Biochemist: The target is a PepSY-like domain-containing protein from Winogradskyella: MKKLAILAMTILAINFTSCSDDDDAVSMSEVPNEVTLAFETQFPEATDVDYETFNDQYEVDFDLNNVDYEALYDMDGTLVKYKYDILDTDVPQEILTAIINEYDDRPIDDAEILVIDGTNYYQIELDNIPTDDQILFNTDGTVNTTIAYWDS

The starting minibinder is: SLESMSPAARKKYFRHRHKNLPRDENGNLLPGLEELAALFFRLRRFYKRQARREAAAASSSSQ

The predicted pose of the binder on its target:
Amino acid sequence: MKKLAILAMTILAINFTSCSDDDDAVSMSEVPNEVTLAFETQFPEATDVDYETFNDQYEVDFDLNNVDYEALYDMDGTLVKYKYDILDTDVPQEILTAIINEYDDRPIDDAEILVIDGTNYYQIELDNIPTDDQILFNTDGTVNTTIAYWDS
Amino acid sequence: SLESMSPAARKKYFRHRHKNLPRDENGNLLPGLEELAALFFRLRRFYKRQARREAAAASSSSQ
């Protein structure tokens, strides 16, 4: 723990001492008020908030109750989608059954909830070689093939 | 080892470390782990940005 903490503090110190800005980070003054107001209204208890811009959209990394969240906003403050980590035990039974029946009960390496316009989808990584399979499930256990898996 | 991993691999490593920190039956992080959780979250973010820079550089080279 001490060696990992010292390494992490050294990495963070290098970033902050190099002009106090990360090359990829966006300062709060560069984020439209519409986006920050929408975010603070929708996630008022968020901590460790960090904004990044891509093609007139704003990706927000943040923490809620020590769970990793990401949200994507349009420049006008519209929440496009957000996602957060879940435990394997939080995966609905319909999806676990689908993995047993259609994917040979392969181990889940990762699970997230993706939320678009109030609808939950489940982003599941199933263990595979050379890389895990990324599958987006609807809540009823069927595979969604129209929404892109959000690999951030 | 961690030193031999790509930024994308390091991002996933610290995400996994954060996610698998011990929690109680209500899903709340056990007391005393908050600083470590914050560390893993910030390391994930740091390597996410490095992975994006590498992906952008590779795409430009292939153009």

Structural biologist: All structures and binding effects here are predicted from computer models, not measured.

Biochemist: With the starting binder as the reference, does F41Y raise, lower or preserve binding?

Structural biologist: It lowers predicted binding. Binder F41, in helix 2, rests against target D48, D61, F62 and D68. Tyrosine adds only a hydroxyl, yet the mutant has no reliable pose, so the cause is unclear.

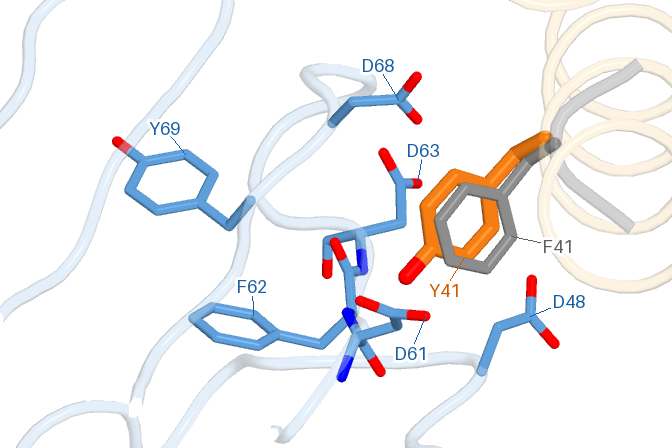
F41Y near target D48, D61, F62 and D68, with the old side chain gray, the new one orange and target residues blue. The close-ups each come from a single predicted structure, whose polar contacts are dashed; the text goes by what most predictions agree on, which may be fewer bonds.

Biochemist: Is L39Y with R49N bad news for binding?

Structural biologist: Yes, predicted binding suffers badly. In binder helix 2, L39 touches target A8, while R49 forms salt bridges with target D22, D50 and E52. The mutant cannot be placed confidently. Losing that charge may hurt, but so may the bulkier tyrosine.

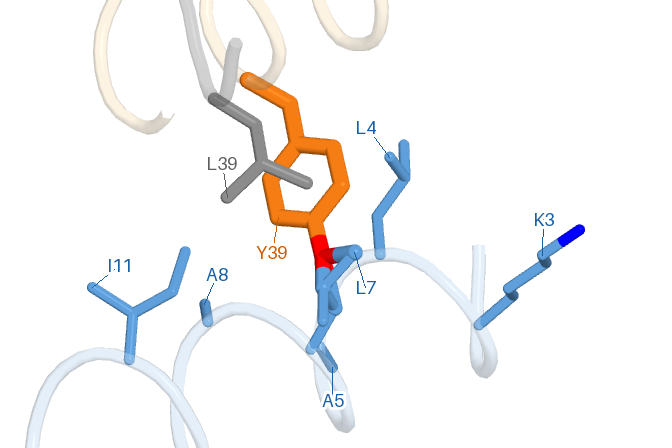
L39Y near target L4, L7, A8 and I11.

Biochemist: With R23V, is binding increased, decreased or unchanged?

Structural biologist: Decreased, in the prediction. Binder loop residue R23 lies against target N66 and hydrogen-bonds to its backbone. A valine side chain cannot offer such a bond, though the mutant's pose is uncertain.

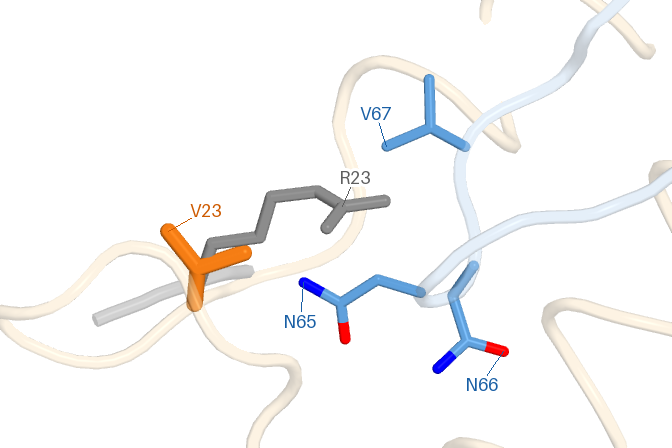
R23V laid onto the reference pose, near target N65, N66 and V67.

Biochemist: Would K48I be a step backward?

Structural biologist: Yes, predicted binding worsens sharply. Binder K48, in helix 2, pairs with target E59, D61 and E70 and touches target S152. No dependable pose emerges, but isoleucine would presumably leave that acidic cluster without its countercharge.

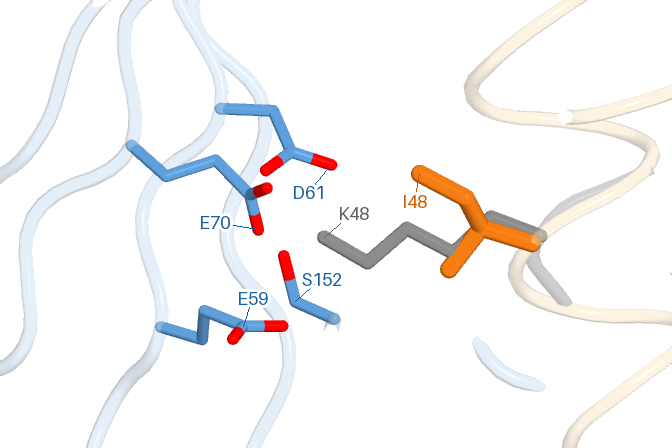
K48I laid onto the reference pose, near target E59, D61, E70 and S152.

Biochemist: Choose one label for R15E: beneficial, detrimental or neutral.

Structural biologist: Detrimental, as modelled. Binder R15, in helix 1, forms salt bridges with target D85, D110 and E112. Glutamate probably turns attraction into repulsion, although the new contacts are unresolved.

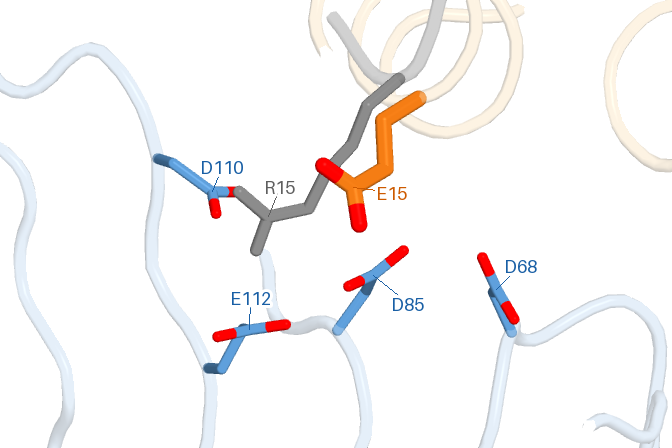
R15E near target D85, D110 and E112.

Biochemist: Does P7A with H18A raise, lower or preserve binding?

Structural biologist: It raises predicted binding greatly, and this mutant becomes the reference. Both sit in binder helix 1. Position 7 has no consistent target contact before or after. H18 lies against target N66, V67 and D68 and bonds to the N66 backbone, all of which alanine gives up.

Elsewhere, binder F41 shifts from target D48 and D61 toward D63, and binder K19 gains a salt bridge with target D88. Binder R23 loses its bond to target N66 but reaches target L87. Alanine may favor the helix at position 7 or make room at position 18, but neither substitution is tested alone.

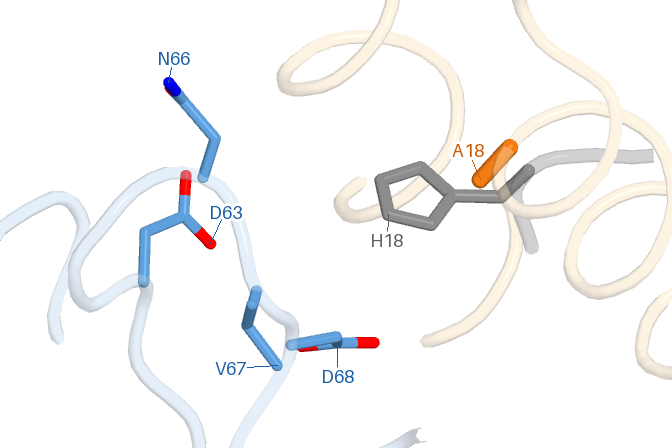
H18A near target D63, N66, V67 and D68.

Biochemist: On that new reference, is F41N bad news?

Structural biologist: Yes, predicted binding suffers greatly. Binder F41 now spans target D63, N66, V67 and D68. Asparagine hydrogen-bonds to D63 and still touches D68, but that seems a poor trade for the ring's broad packing.

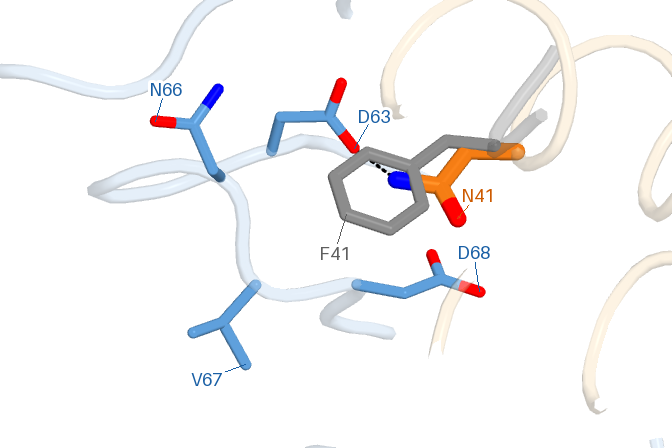
F41N near target D63, N66, V67 and D68.

Biochemist: Classify binding with E34L and R45K as increased, decreased or unchanged.

Structural biologist: Greatly decreased, by prediction. In binder helix 2, E34 touches target N66. Binder R45 hydrogen-bonds to the backbones of target D48 and F62 and pairs with target D48, D63 and D68. Lysine lacks arginine's branched hydrogen-bonding head and may not sustain that network, but the pose is uncertain and E34L could contribute.

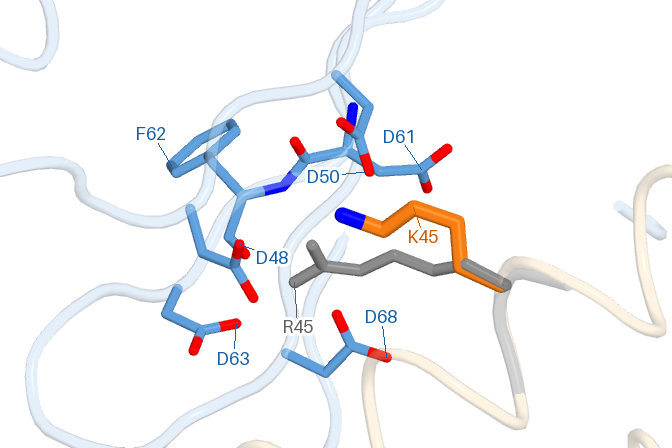
R45K laid onto the reference pose, near target D48, F62, D63 and D68.

Biochemist: Would R45K with R53K be a step backward?

Structural biologist: Yes, a large one in the model, with no trustworthy pose. Binder R53, in helix 2, only grazes target D21, D22 and D23. Suspicion therefore falls on R45K, shared with the previous mutant, though it is not isolated.

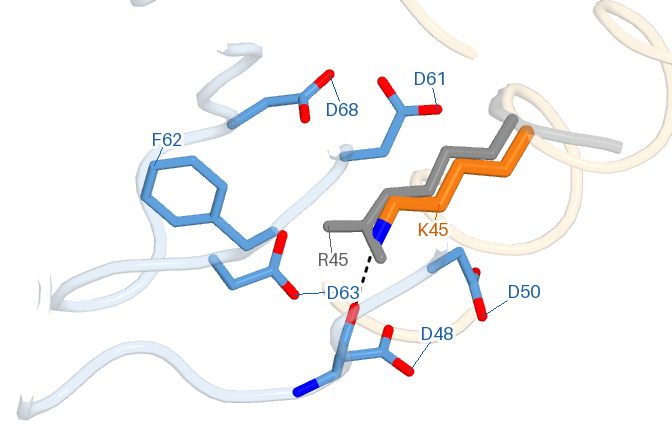
R45K near target D48, F62, D63 and D68.

Biochemist: Is K11A with F41L beneficial, detrimental or neutral?

Structural biologist: Strongly detrimental to predicted binding. Binder K11, in helix 1, pairs with target D151 and bonds to the backbone of target S152, while alanine does neither. Binder L41 keeps target D63, N66 and D68 but misses V67. Either loss could matter.

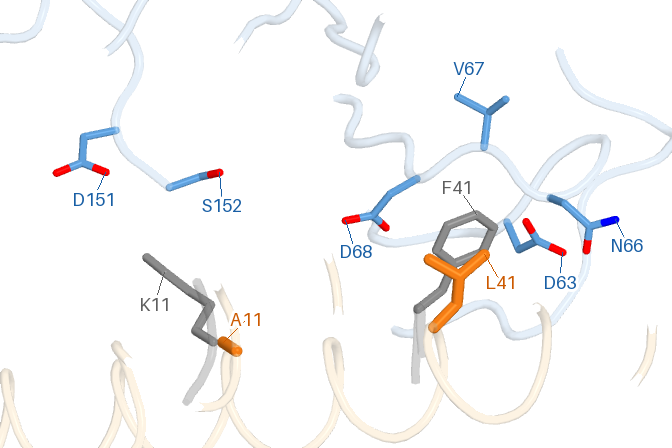
F41L and K11A with target D63, N66, V67, D68, D151 and S152.

Biochemist: Does K11H with H16K raise, lower or preserve binding?

Structural biologist: It lowers computed binding sharply. Binder H11 loses the salt bridge to target D151 and only brushes S152. Further along helix 1, binder K16 turns a faint contact with target D109 into a salt bridge. That gain apparently cannot cover the losses, which include binder K12's pairing with target E125.

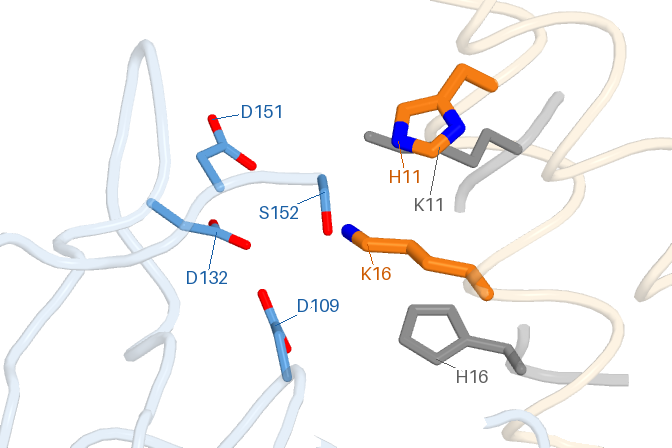
K11H and H16K with target D109, D151 and S152.

Biochemist: Is R17I with F41K bad news?

Structural biologist: Yes, modelled binding suffers severely. Binder position 17, in helix 1, hardly meets target L7 either way. Binder K41 forms a salt bridge with target D63 but gives up the ring's packing, suggesting that shape matters more than charge here, although R17I may contribute.

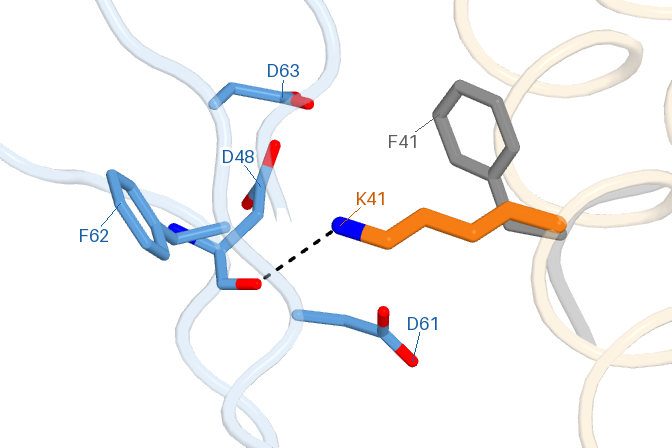
F41K, with the old binder laid onto the new pose, near target D48, D61, F62 and D63.

Biochemist: How would you classify binding with F41A alone?

Structural biologist: Greatly decreased, in the prediction. The mutant has no convincing pose, and a methyl group presumably cannot cover the target surface that the ring does.

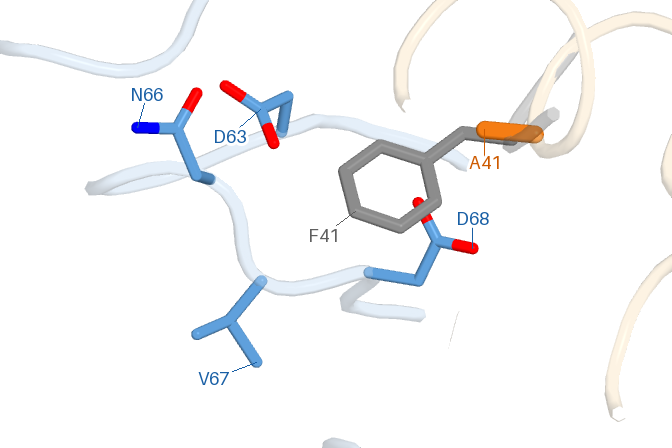
F41A near target D63, N66, V67 and D68.

Biochemist: Would F46K be a step backward?

Structural biologist: No, more like standing still in predicted binding, so the reference stays. Binder F46, in helix 2, touches target S18, while lysine skims target C19 and D22. The position appears peripheral.

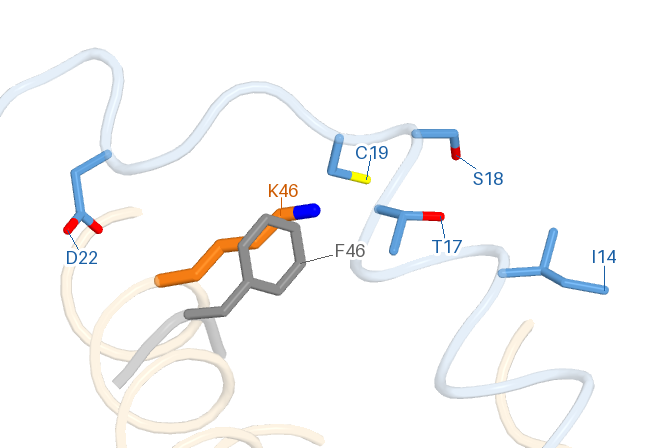
F46K near target S18, C19 and D22.

Biochemist: Choose one label for R44K: beneficial, detrimental or neutral.

Structural biologist: Beneficial, as predicted, and the substitution joins the reference. In binder helix 2, R44 pairs with target D68, D85 and E112, and lysine keeps D68 and D85. Binder K19 gains contact with target D85 and a bond to the A111 backbone but loses D88, while binder K48 loses target E59. The smaller side chain may let its neighbors settle better, but the contacts don't clearly explain the gain.

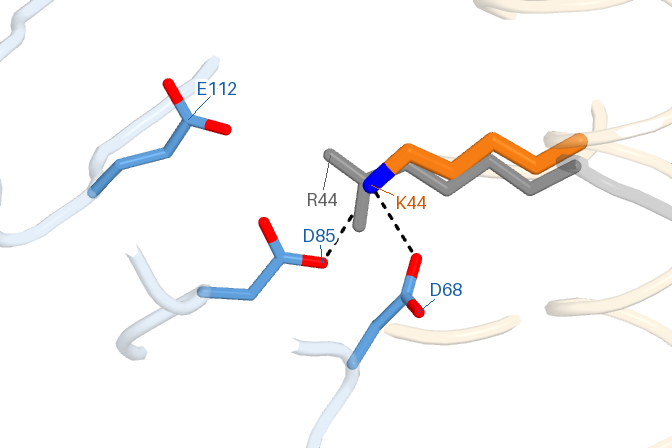
R44K near target D68, D85 and E112.

Biochemist: On this reference, does F41Y raise, lower or preserve binding?

Structural biologist: It lowers predicted binding again. Tyrosine hydrogen-bonds to target D85 but keeps only target D68 from the ring's packing partners. Binder K44 loses its salt bridge with that same D85, so the hydroxyl may compete with it.

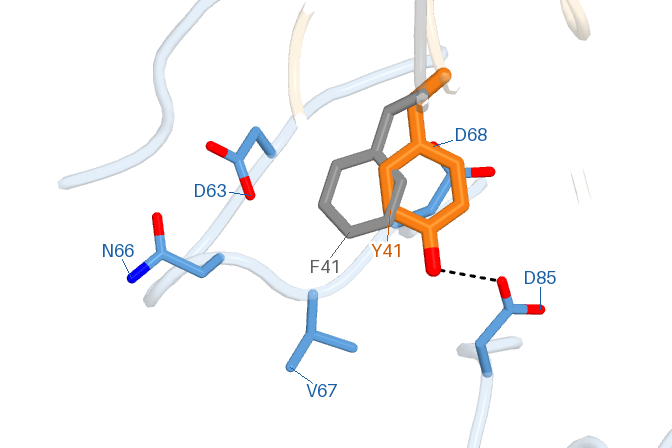
F41Y near target D63, N66, V67, D68 and D85.

Biochemist: Is F14M with R45L bad news?

Structural biologist: Yes, computed binding suffers heavily. Binder position 14, in helix 1, has no lasting target contact either way. Binder L45 touches target D50 and D61, but arginine's salt bridges and backbone bonds vanish and the pose moves. That lost network is the likelier cause, though F14M cannot be excluded.

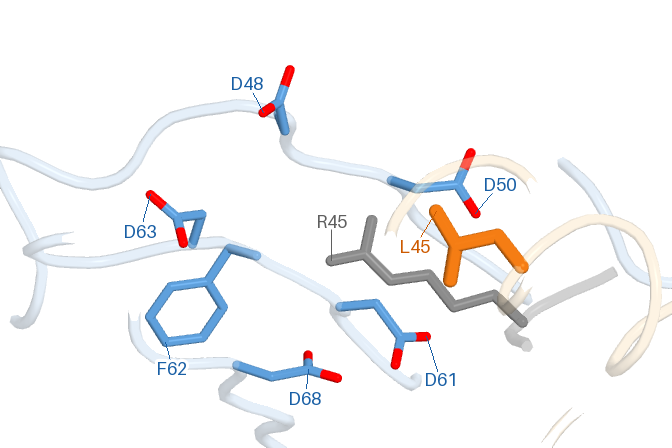
R45L near target D48, D50, D61, F62, D63 and D68.

Biochemist: With F41L and F46K, is binding increased, decreased or unchanged?

Structural biologist: Decreased, as modelled. Binder L41 retains only target D68, and binder position 46 has no stable contact before or after. The binder shifts, and its R45 loses salt bridges with target D48 and D50. Since F46K alone is about neutral on the earlier reference, F41L is probably responsible.

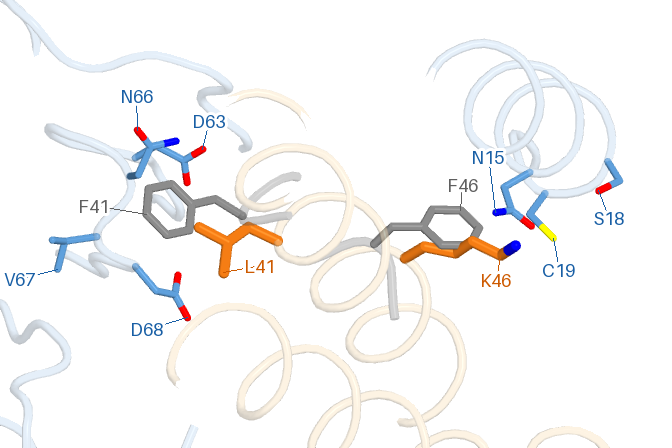
F41L and F46K with target S18, C19, D63, N66, V67 and D68.

Biochemist: Would L29Y be a step backward?

Structural biologist: Yes, predicted binding worsens. Either residue at this binder loop position touches target N66, but with tyrosine there, binder F41 loses target D63, N66 and V67. The larger side chain may crowd F41 out of place.

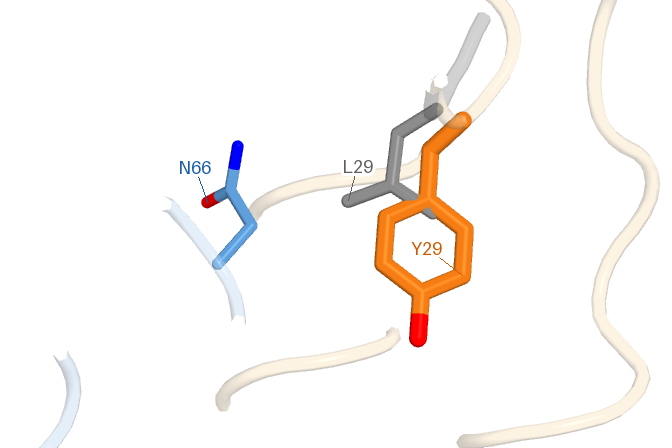
L29Y near target N66.

Biochemist: Which design is best overall?

Structural biologist: The one carrying P7A, H18A and R44K, predicted to bind far better than the start, with a confidently modelled interface: SLESMSAAARKKYFRHRAKNLPRDENGNLLPGLEELAALFFRLKRFYKRQARREAAAASSSSQ

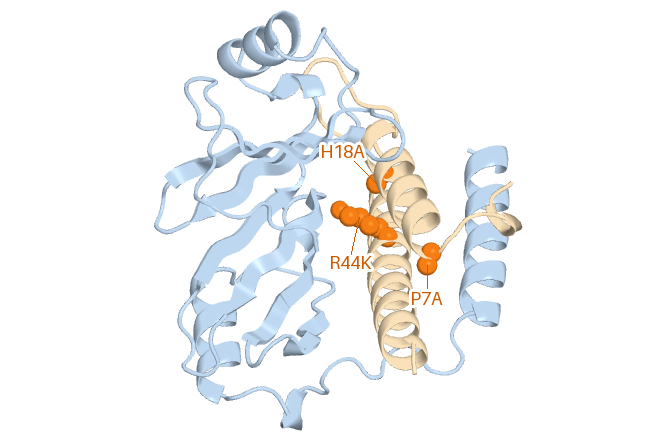
The whole final complex, with the target pale blue, the binder pale orange, and P7A, H18A and R44K as orange spheres.

Biochemist: What does this target want from a binder?

Structural biologist: The predictions favor positive side chains facing its acidic surface, around a closely fitted phenylalanine. Binder F41 covers target D63, N66, V67 and D68, and every mutant replacing it fares worse. Binder position 45 appears to need arginine, to reach both carboxylates and backbone. At binder position 44, lysine is favored against target D68 and D85.

Binder K48, R49 and R52 engage the patch formed by target D50, E52, E59, D61 and E70. From helix 1, binder K11 holds target D151, while binder R15 and K19 meet target D110. Alanines at binder positions 7 and 18 are favored as a pair, and position 46 tolerates lysine.

The predictions argue against neutralizing or reversing the engaged charges, replacing binder R23 with valine, putting tyrosine at binder position 29, or trading F41's packing for a new polar contact.